The target is the SF4 helicase domain-containing protein from Clavispora lusitaniae, and the binder is a 71-residue miniprotein. The site poses a mixed chemical problem. Leu44, Met47, Leu61 and Phe64 offer a greasy surface that wants to be covered, but charges surround it: Asp51, Glu56, Glu58 and Glu65 are acidic, while Arg45, Lys62 and Arg68 are basic. A binder has to bury oil and match charge at once. Ours tries this with two helices and the loop between them. Whether a change helps or hurts binding is a computed prediction here, as are the structures, and no experiment has confirmed either.

Target sequence: MLLHLSPADGIIPCLLEVFAIIQADYTSGERIVYFNNTTSGALLRAMAESDRAWVEDEKVLKSFEYERVSDLFELAEKLRQGADLVIIERLDRIARESGPESYNRQNEAVAEIMNLLPDDAVFIDDWAYLEEYYSFDE
Starting binder, our first reference: LEELIKDMKIMLKMLKSMKLSPSSYELFYDFYQEKMEEFEEAEDDDDEKKEEAEELLKEIAEELKKLKNQN

Predicted complex (target, then binder):
């Protein structure tokens, strides 16, 4: 499962969809990692307000990780550690911080990230580049 | 005031249960500051709930300090 969710109507609807996936399939202590490059508490606010049982389940919380990454290379490094579910918020923002000077470096870095993903991954952004070069499930 | 206490209990559980790196400090601090402001603006005269909320805020601040100092 590889999803591309649009935050055009706000990030909360995207997060609620991710939380439903966690509740359905990821409540047995599987490793979940959420990546972004922000200081906003929107993720935690959404978790607290979601009324999802997994948010209060210590077994699930022990396996839920948040990582702030500065660029595509740091993201790839973290992805090599492995996970069962990966969520990447605003890959376009992470890519922008990686330096805009070479399309070849960006293309190679994104391709490596796509190769490092587990079977289940979610992108939350409106980056047309991803839709142009890669196929997503609905 | 009761919803504030609910949110703070969930935040505290997240801080104590999740595997957190120092990179998550600013995320939790932003959420904590929002709840601190809500507590200061609350017009509830229930002393027991006010005391419970204050204790939760102190516990959350302690966990945030641990998170910041983990490295």
């Amino acid at each position: 499962m590889l999803l591309h969710l649009s935050p055009a109507d706000g990030i909360i609807p995207c997060l609620l969809e991710v939380f439903a996936i966690i509740q359905a399939d990821y409540t047995s202590g599987e490793r979940i990692v959420y990546f972004n490059n922000t200081t906003s508490g929107a993720l935690l606010r959404a978790m607290a307000e979601s009324d999802r049982a997994w948010v209060e389940d210590e077994k699930v919380l022990k396996s839920f990780e948040y990582e702030r990454v500065s660029d595509l290379f740091e993201l790839a490094e973290k992805l090599r550690q492995g996970a069962d579910l990966v969520i990447i918020e605003r890959l376009d923002r992470i890519a922008r911080e990686s330096g805009p000077e070479s399309y070849n470096r960006q293309n190679e870095a994104v391709a490596e990230i796509m190769n490092l993903l587990p079977d289940d991954a979610v992108f939350i952004d409106d980056w047309a580049y991803l839709e142009e070069y890669y196929s997503f499930d609905e | 005031l009761e919803e504030l206490i609910k949110d703070m209990k969930i935040m505290l559980k997240m801080l104590k249960s999740m595997k957190l790196s120092p990179s998550s400090y600013e995320l939790f601090y932003d959420f904590y500051q929002e709840k601190m402001e809500e507590f200061e603006e609350a017009e509830d005269d229930d002393d027991e709930k006010k005391e419970e909320a204050e204790e939760l805020l102190k516990e959350i601040a302690e966990e945030l300090k641990k998170l910041k100092n983990q490295n």

## Step 1: K19F + E26Q + L27F

Q: What happens to binding if we go with K19F + E26Q + L27F?

A: It is predicted to get much weaker, so the reference stays. In the reference, Lys19 in the loop lies against target Glu65. On helix 2, Glu26 pairs with target Arg68, and Leu27 nestles among Gly41, Leu44 and Tyr66. The model finds no trustworthy pose for the variant, so its new contacts are unknown. One possible reason is that the larger Phe27 crowds its pocket, but the three mutations can't be separated.

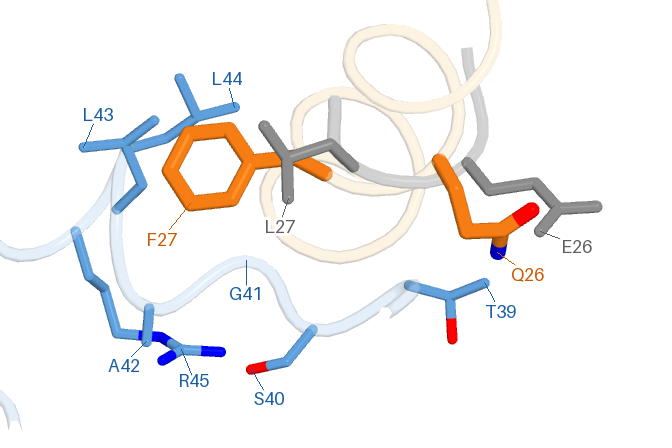
Binder mutations L27F + E26Q near target Thr39, Gly41 and Leu44, with the old side chains gray, the new ones orange and the target's residues blue, the variant being laid onto the earlier pose. Each close-up shows one of several predicted models, with close polar atoms joined by dashes; the text counts only contacts that most of the models share.

## Step 2: S21P

Q: I'd welcome your opinion: does S21P push the binder's affinity up or down?

A: Down, by prediction, and the reference stays. Ser21 sits in the binder's loop and only grazes target Tyr66 and Glu67, so lost contacts explain little. The variant has no reliable pose either. Proline is rigid and lacks a backbone N-H, which may suit this loop poorly.

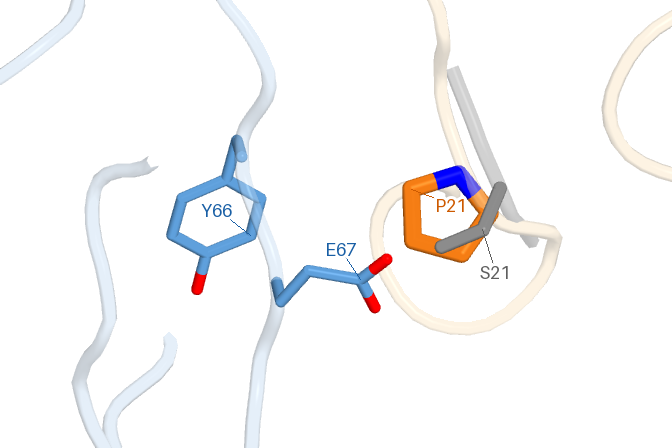
The loop mutation S21P beside target Tyr66 and Glu67.

## Step 3: M18R + S21Y + F31Y

Q: Any binding benefit from M18R + S21Y + F31Y?

A: None; the prediction makes it a serious liability, and the reference is unchanged. Met18, in the loop, covers target Leu61 and Phe64. Phe31, on helix 2, covers Leu44, Arg45 and Ala48, while Ser21 makes only slight contact. Again no dependable pose emerges. Arg18 would bring a charge to a greasy patch, a likely cost, though the blame may be shared.

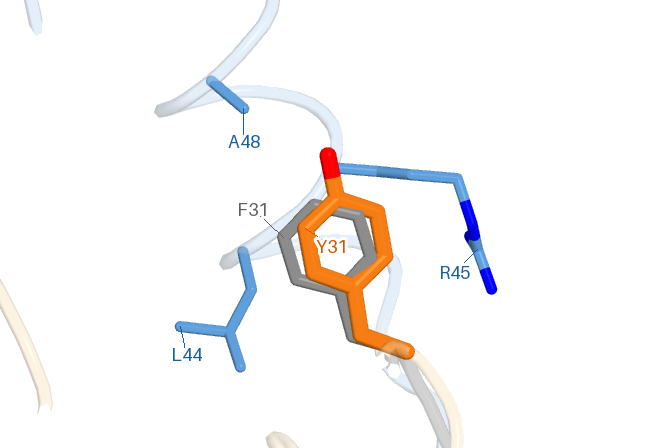
The F31Y mutation beside target Leu44, Arg45 and Ala48, with the variant laid onto the earlier pose.

## Step 4: I10V + K13L + S17Y + D30N

Q: Could I10V + K13L + S17Y + D30N weaken the interaction with the target?

A: Unlikely; predicted binding stays about the same, and the reference is kept. On helix 1, Val10 still covers Ala48 and adds Met47. Leu13 keeps Glu56 but loses Glu58 and Leu61, while Tyr17 spreads over Glu58, Leu61 and Lys62, where Ser17 touched only Leu61. On helix 2, Asn30 gives up Asp30's salt bridge with Arg45 and bonds to Thr39 instead. Gains and losses may cancel, but the group doesn't tell us which mutation does what.

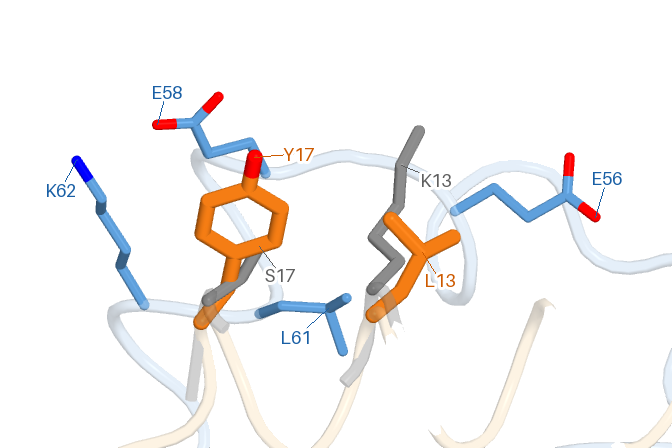
Helix 1 mutations K13L + S17Y near target Glu56, Glu58, Leu61 and Lys62.

## Step 5: E2K + D7A + L27V

Q: If the binder carried E2K + D7A + L27V, would its binding to the target get stronger?

A: Yes, it is predicted to get stronger, and this variant becomes the reference. Residue 2 touches nothing steadily before or after, and residue 7 only brushes Ala48. On helix 2, Val27 meets Thr39 and Leu44, whereas Leu27 met Gly41, Leu44 and Tyr66. Elsewhere, Met18 reaches Met47, and Lys19 gains backbone hydrogen bonds with Phe64 and Tyr66. Removing Asp7's charge beside Ala48 may help, but the three mutations share the credit.

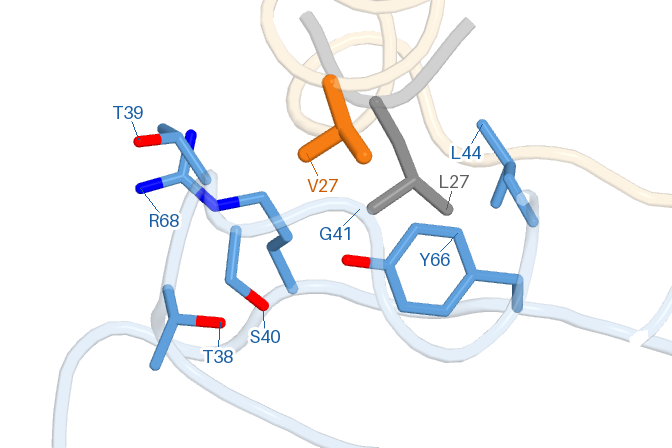
The L27V mutation near target Thr39, Gly41, Leu44 and Tyr66.

## Step 6: M14L + L20I + E26W + V27A

Q: Would the M14L + L20I + E26W + V27A variant bind the target less well than the reference?

A: Yes, less well by prediction, so the reference stands. On helix 1, Leu14 trades Leu44 for Leu61 and keeps Met47. In the loop, Ile20 loses Leu20's hold on Tyr66. On helix 2, Trp26 rests on Thr39 but gives up Glu26's salt bridge with Arg68, and Ala27 touches Tyr66 instead of Thr39 and Leu44. Alanine's small side chain may cover too little here, though any of the four could contribute.

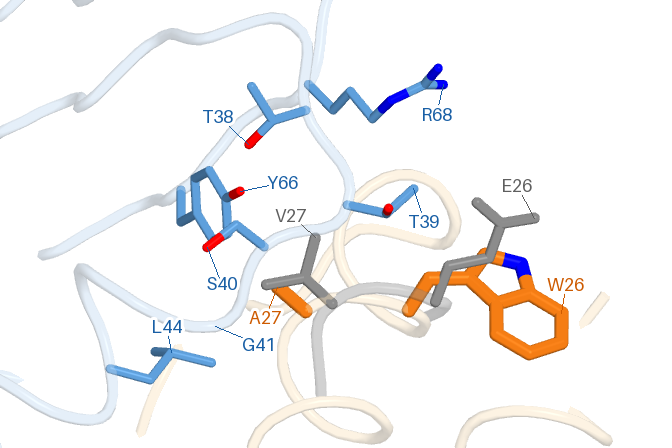
Helix 2 mutations V27A + E26W near target Thr39, Leu44, Tyr66 and Arg68.

## Step 7: S17Y

Q: What happens to binding if we go with S17Y on its own?

A: It improves, the model predicts, and the variant becomes the reference. Ser17 touches only Leu61. Tyr17, on the same face of helix 1, covers Glu58, Leu61 and Lys62, as it did in step 4, but now nothing else has changed, so the mutation earns the credit. Its broad aromatic ring probably buries more of Leu61. Lys6 and Ser21 also gain hydrogen bonds to the backbone of Ser50 and Arg68, while Lys13 loses one to the backbone of Glu56.

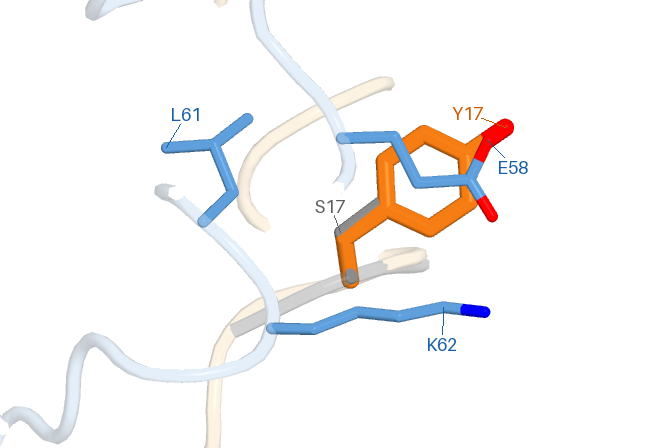
The S17Y mutation beside target Glu58, Leu61 and Lys62.

## Step 8: K13E + M18F + E26Q

Q: Your opinion, please: does K13E + M18F + E26Q push the affinity up or down?

A: Down, and by a wide predicted margin; the reference stays. On helix 1, Lys13 forms a salt bridge with Glu56. Glu13 loses it and rests on Leu61. Phe18 keeps all of Met18's contacts with Met47, Leu61 and Phe64. Gln26 still touches Thr39 but can't keep the salt bridge with Arg68. A negative side chain near acidic Glu56 is a plausible culprit, though the mutations came together.

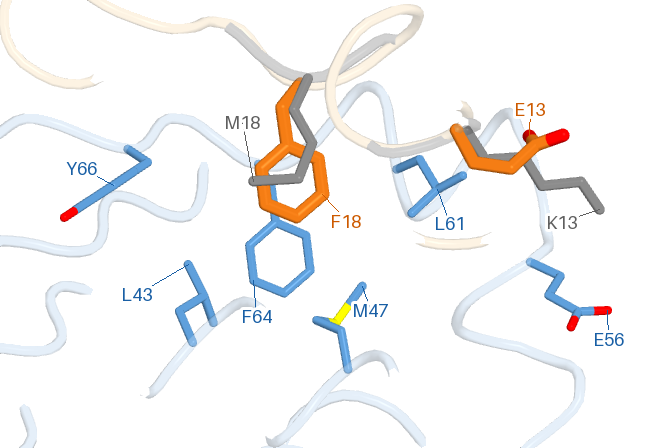
Mutations M18F + K13E near target Met47, Glu56, Leu61 and Phe64.

## Step 9: I10V

Q: Any binding benefit from I10V?

A: No benefit and no harm, by prediction, so the reference is retained. Ile10, on helix 1, covers Met47 and Ala48. Val10 keeps both and adds Glu56, while Phe31 lets go of Ala48. Both side chains are greasy and similar in size, which probably explains why the swap is tolerated.

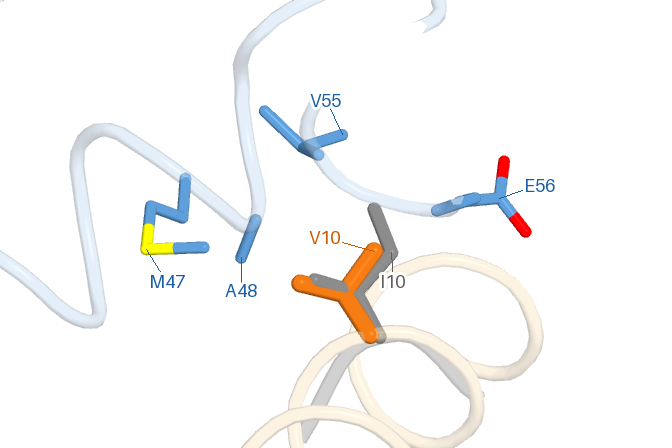
The I10V mutation near target Met47, Ala48, Val55 and Glu56.

## Step 10: S21P

Q: Could S21P, tried again on the newer reference, weaken the interaction with the target?

A: Yes, it likely weakens it, and the reference stays. Ser21 now has more to lose: a backbone hydrogen bond with Tyr66, contact with Glu67 and a side-chain bond to the backbone of Arg68. Pro21 keeps only packing against Tyr66. Lys19's backbone bonds with Phe64 and Tyr66 vanish too. With no backbone N-H and no hydroxyl, proline probably can't replace what serine provides.

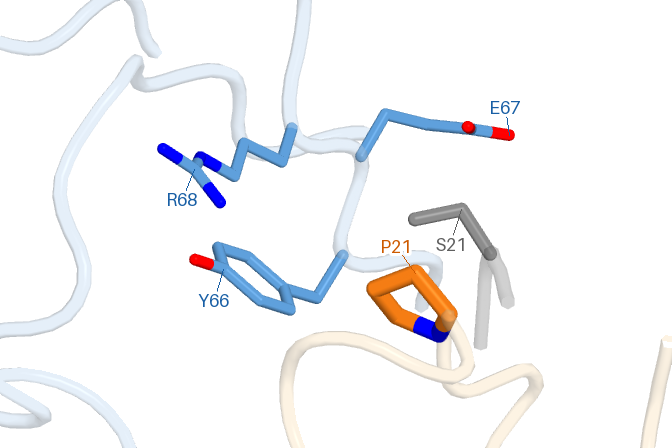
The S21P mutation beside target Tyr66, Glu67 and Arg68.

## Step 11: I10K + K19E + S21V + F28I

Q: If the binder carried I10K + K19E + S21V + F28I, would its binding get stronger?

A: No, it would weaken greatly, the model predicts, and the reference stands. Lys10 finds a bond to the backbone of Ser50 and touches Ala48, Val55 and Glu56, but Lys6 loses its salt bridge with Asp51. In the loop, Glu19 and Val21 are left with only glancing contacts, and on helix 2 Ile28 keeps Leu44 but drops Tyr66. Glu19 beside acidic Glu65 probably repels, though no single mutation can be blamed.

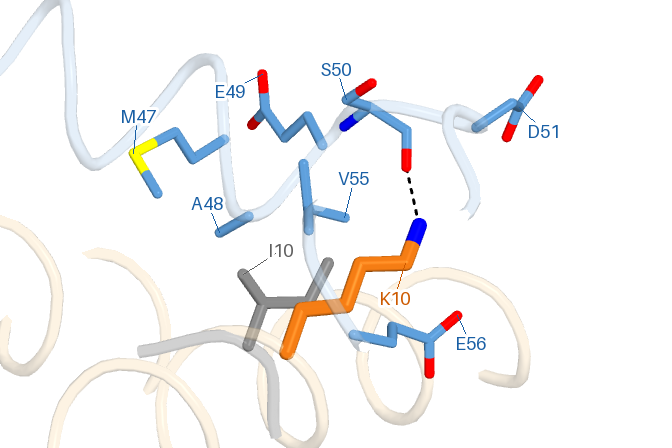
The I10K mutation near target Ala48, Ser50, Val55 and Glu56.

## Step 12: K19F + L20V + S21Y + S23Y

Q: Would the K19F + L20V + S21Y + S23Y variant bind less well than the reference?

A: Yes, far less well by prediction; the reference is unchanged. Yet many contacts survive. Phe19 keeps its backbone bonds with Phe64 and Tyr66 and its place against Glu65. Tyr21 gains bonds to Glu65 and Glu67 but loses those to Tyr66 and Arg68. Tyr23, at the start of helix 2, still bonds to the backbone of Arg68, while Val20 barely reaches Tyr66. These contacts don't account for so large a drop.

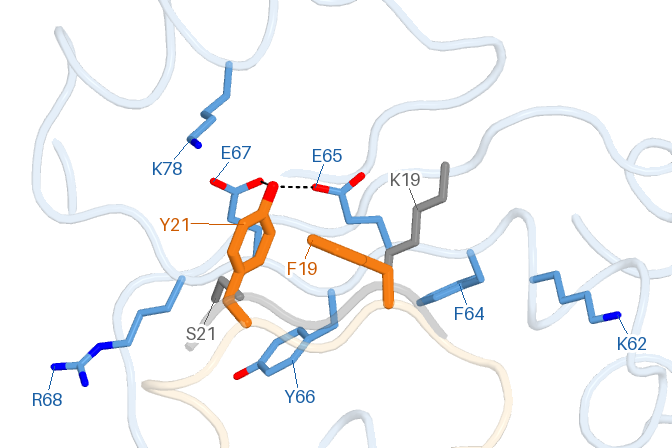
Loop mutations K19F + S21Y near target Phe64, Glu65, Tyr66 and Glu67.

## Step 13: S24E + Y29K + D30N + M36K

Q: What happens to binding if we go with S24E + Y29K + D30N + M36K?

A: It improves, by prediction, and the variant becomes the reference. All four sit on helix 2, but residues 29, 30 and 36 have no steady target contact before or after. Ser24 rests on Tyr66. Glu24 instead hydrogen-bonds to Ser40 and covers part of Leu44. On helix 1, Ile10 gains Val55, and Met14 gains Ala48 and Leu61, while Lys6 and Lys19 lose backbone bonds. Glu24's longer, polar side chain suits Ser40 and may help, but the credit remains shared.

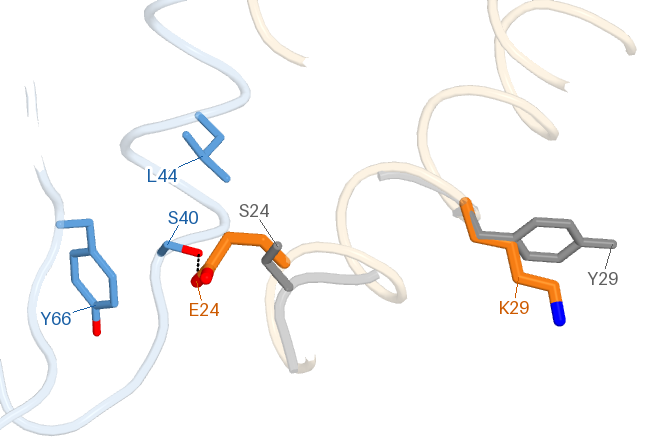
Mutations S24E + Y29K near target Ser40, Leu44 and Tyr66, with the old binder laid onto the new pose.

## Step 14: K6R + I10F + K13L + M18I

Q: Up or down: where does K6R + I10F + K13L + M18I push the affinity?

A: Down, steeply, in the prediction, so the reference stays. Lys6 only grazes Ser50 and Asp51, but the others matter more: Ile10 covers Ala48, Val55 and Glu56, Lys13 pairs with Glu56, and Met18 spans Leu44, Met47, Leu61 and Phe64. The variant yields no pose worth trusting. Bulky Phe10 may fit poorly beside Ala48, but that is only one candidate among four.

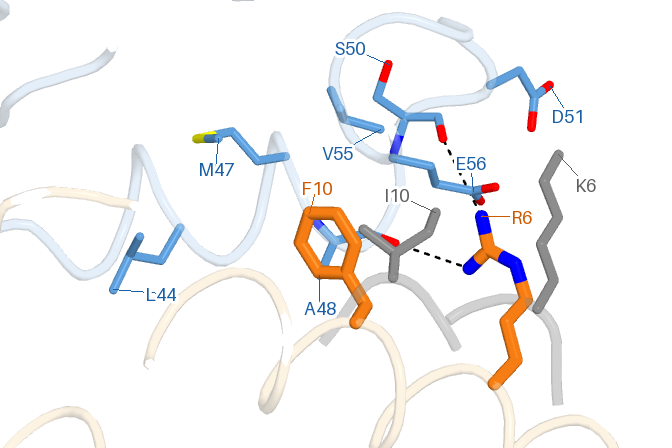
Helix 1 mutations I10F + K6R near target Ala48, Ser50, Asp51 and Val55.

## Step 15: K6L + Y17N + E24R

Q: Any binding benefit from K6L + Y17N + E24R?

A: None; it is predicted to be a heavy liability, and the reference holds. Leu6 loses even the slight touch on Ser50 and Asp51. Asn17 still meets Glu58, Leu61 and Lys62. Arg24 abandons Ser40 and Leu44 for Asn36, Tyr66, Glu67 and Arg68, and Met14 loses Ala48 and Leu61. Placing Arg24 against the like-charged Arg68 may cost something, but the three effects remain tangled.

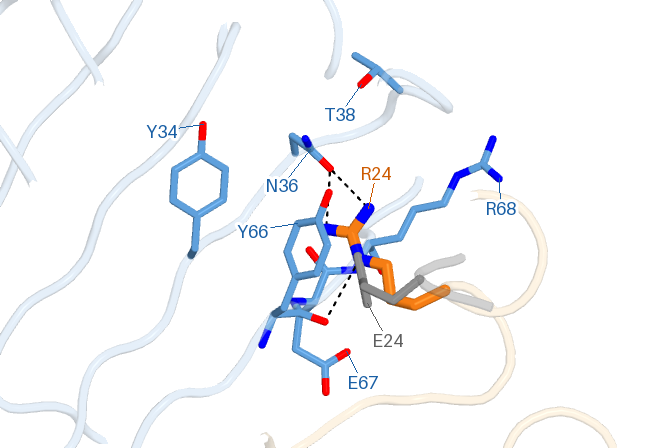
The E24R mutation near target Asn36, Tyr66, Glu67 and Arg68, with the old binder laid onto the new pose.

## Step 16: F31I

Q: Could F31I weaken the interaction with the target?

A: Unlikely; predicted binding stays similar, and the reference is kept. Phe31, on helix 2, covers Leu44 and Arg45, and Ile31 covers the same pair. A greasy side chain seems to be enough here, aromatic or not.

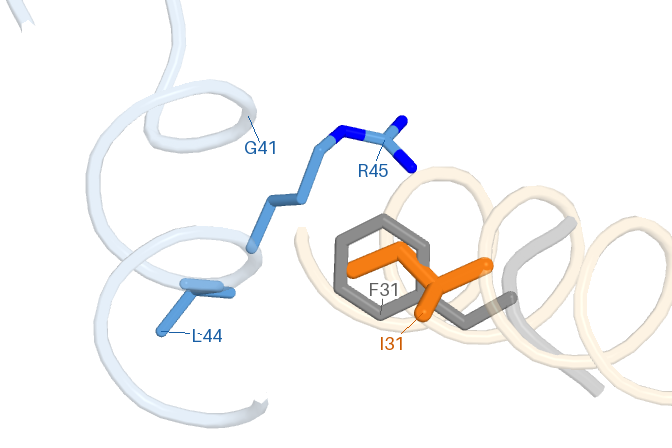
The F31I mutation beside target Leu44 and Arg45.

## What this target wants

The best design overall is the reference set in step 13, which also carries the mutations from steps 5 and 7. It is predicted to bind far better than the starting binder.

Final binder: LKELIKAMKIMLKMLKYMKLSPSEYEVFKNFYQEKKEEFEEAEDDDDEKKEEAEELLKEIAEELKKLKNQN

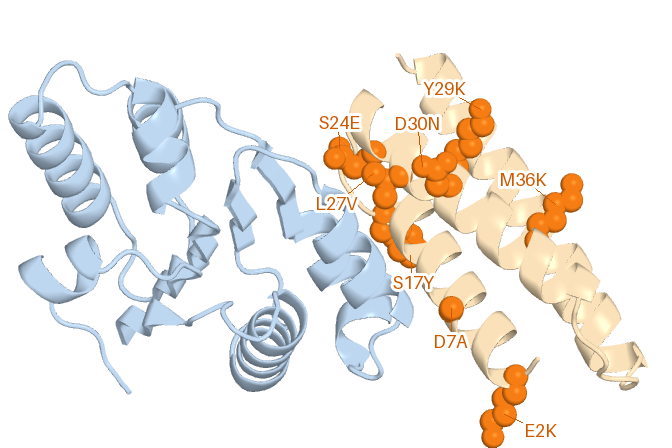
The whole final complex, with the target pale blue, the binder pale orange and the side chains that differ from the start shown as orange spheres.

What do the predictions favor? First, a greasy core. Met14, Met18, Val27, Phe28 and Phe31 gather around target Leu44, with Met47, Leu61 and Phe64 close by. Position 10 accepts Ile or Val, and position 31 accepts Phe or Ile. At 18, every replacement tried came in a losing group, so keeping Met is the cautious choice. At 27, Val belongs to a winning group, while Phe and Ala appear only in losing ones.

Second, an aromatic side chain at 17. Tyr over Leu61, flanked by Glu58 and Lys62, is the clearest gain, because it was tested alone.

Third, charges that match. Lys13 and Lys19 face acidic Glu56 and Glu65, and Glu34 pairs with Arg45. Acidic replacements at 13 and 19 appear only in heavily losing groups, though Leu13 was tolerated in one group. Glu24, bonded to Ser40, looks favorable, but it arrived in company.

Finally, avoid proline at 21: alone, it is predicted to hurt against two different references. Be wary, too, of putting charge into the greasy core or a bulky ring at 10 or 27, where the evidence is suggestive but never isolated.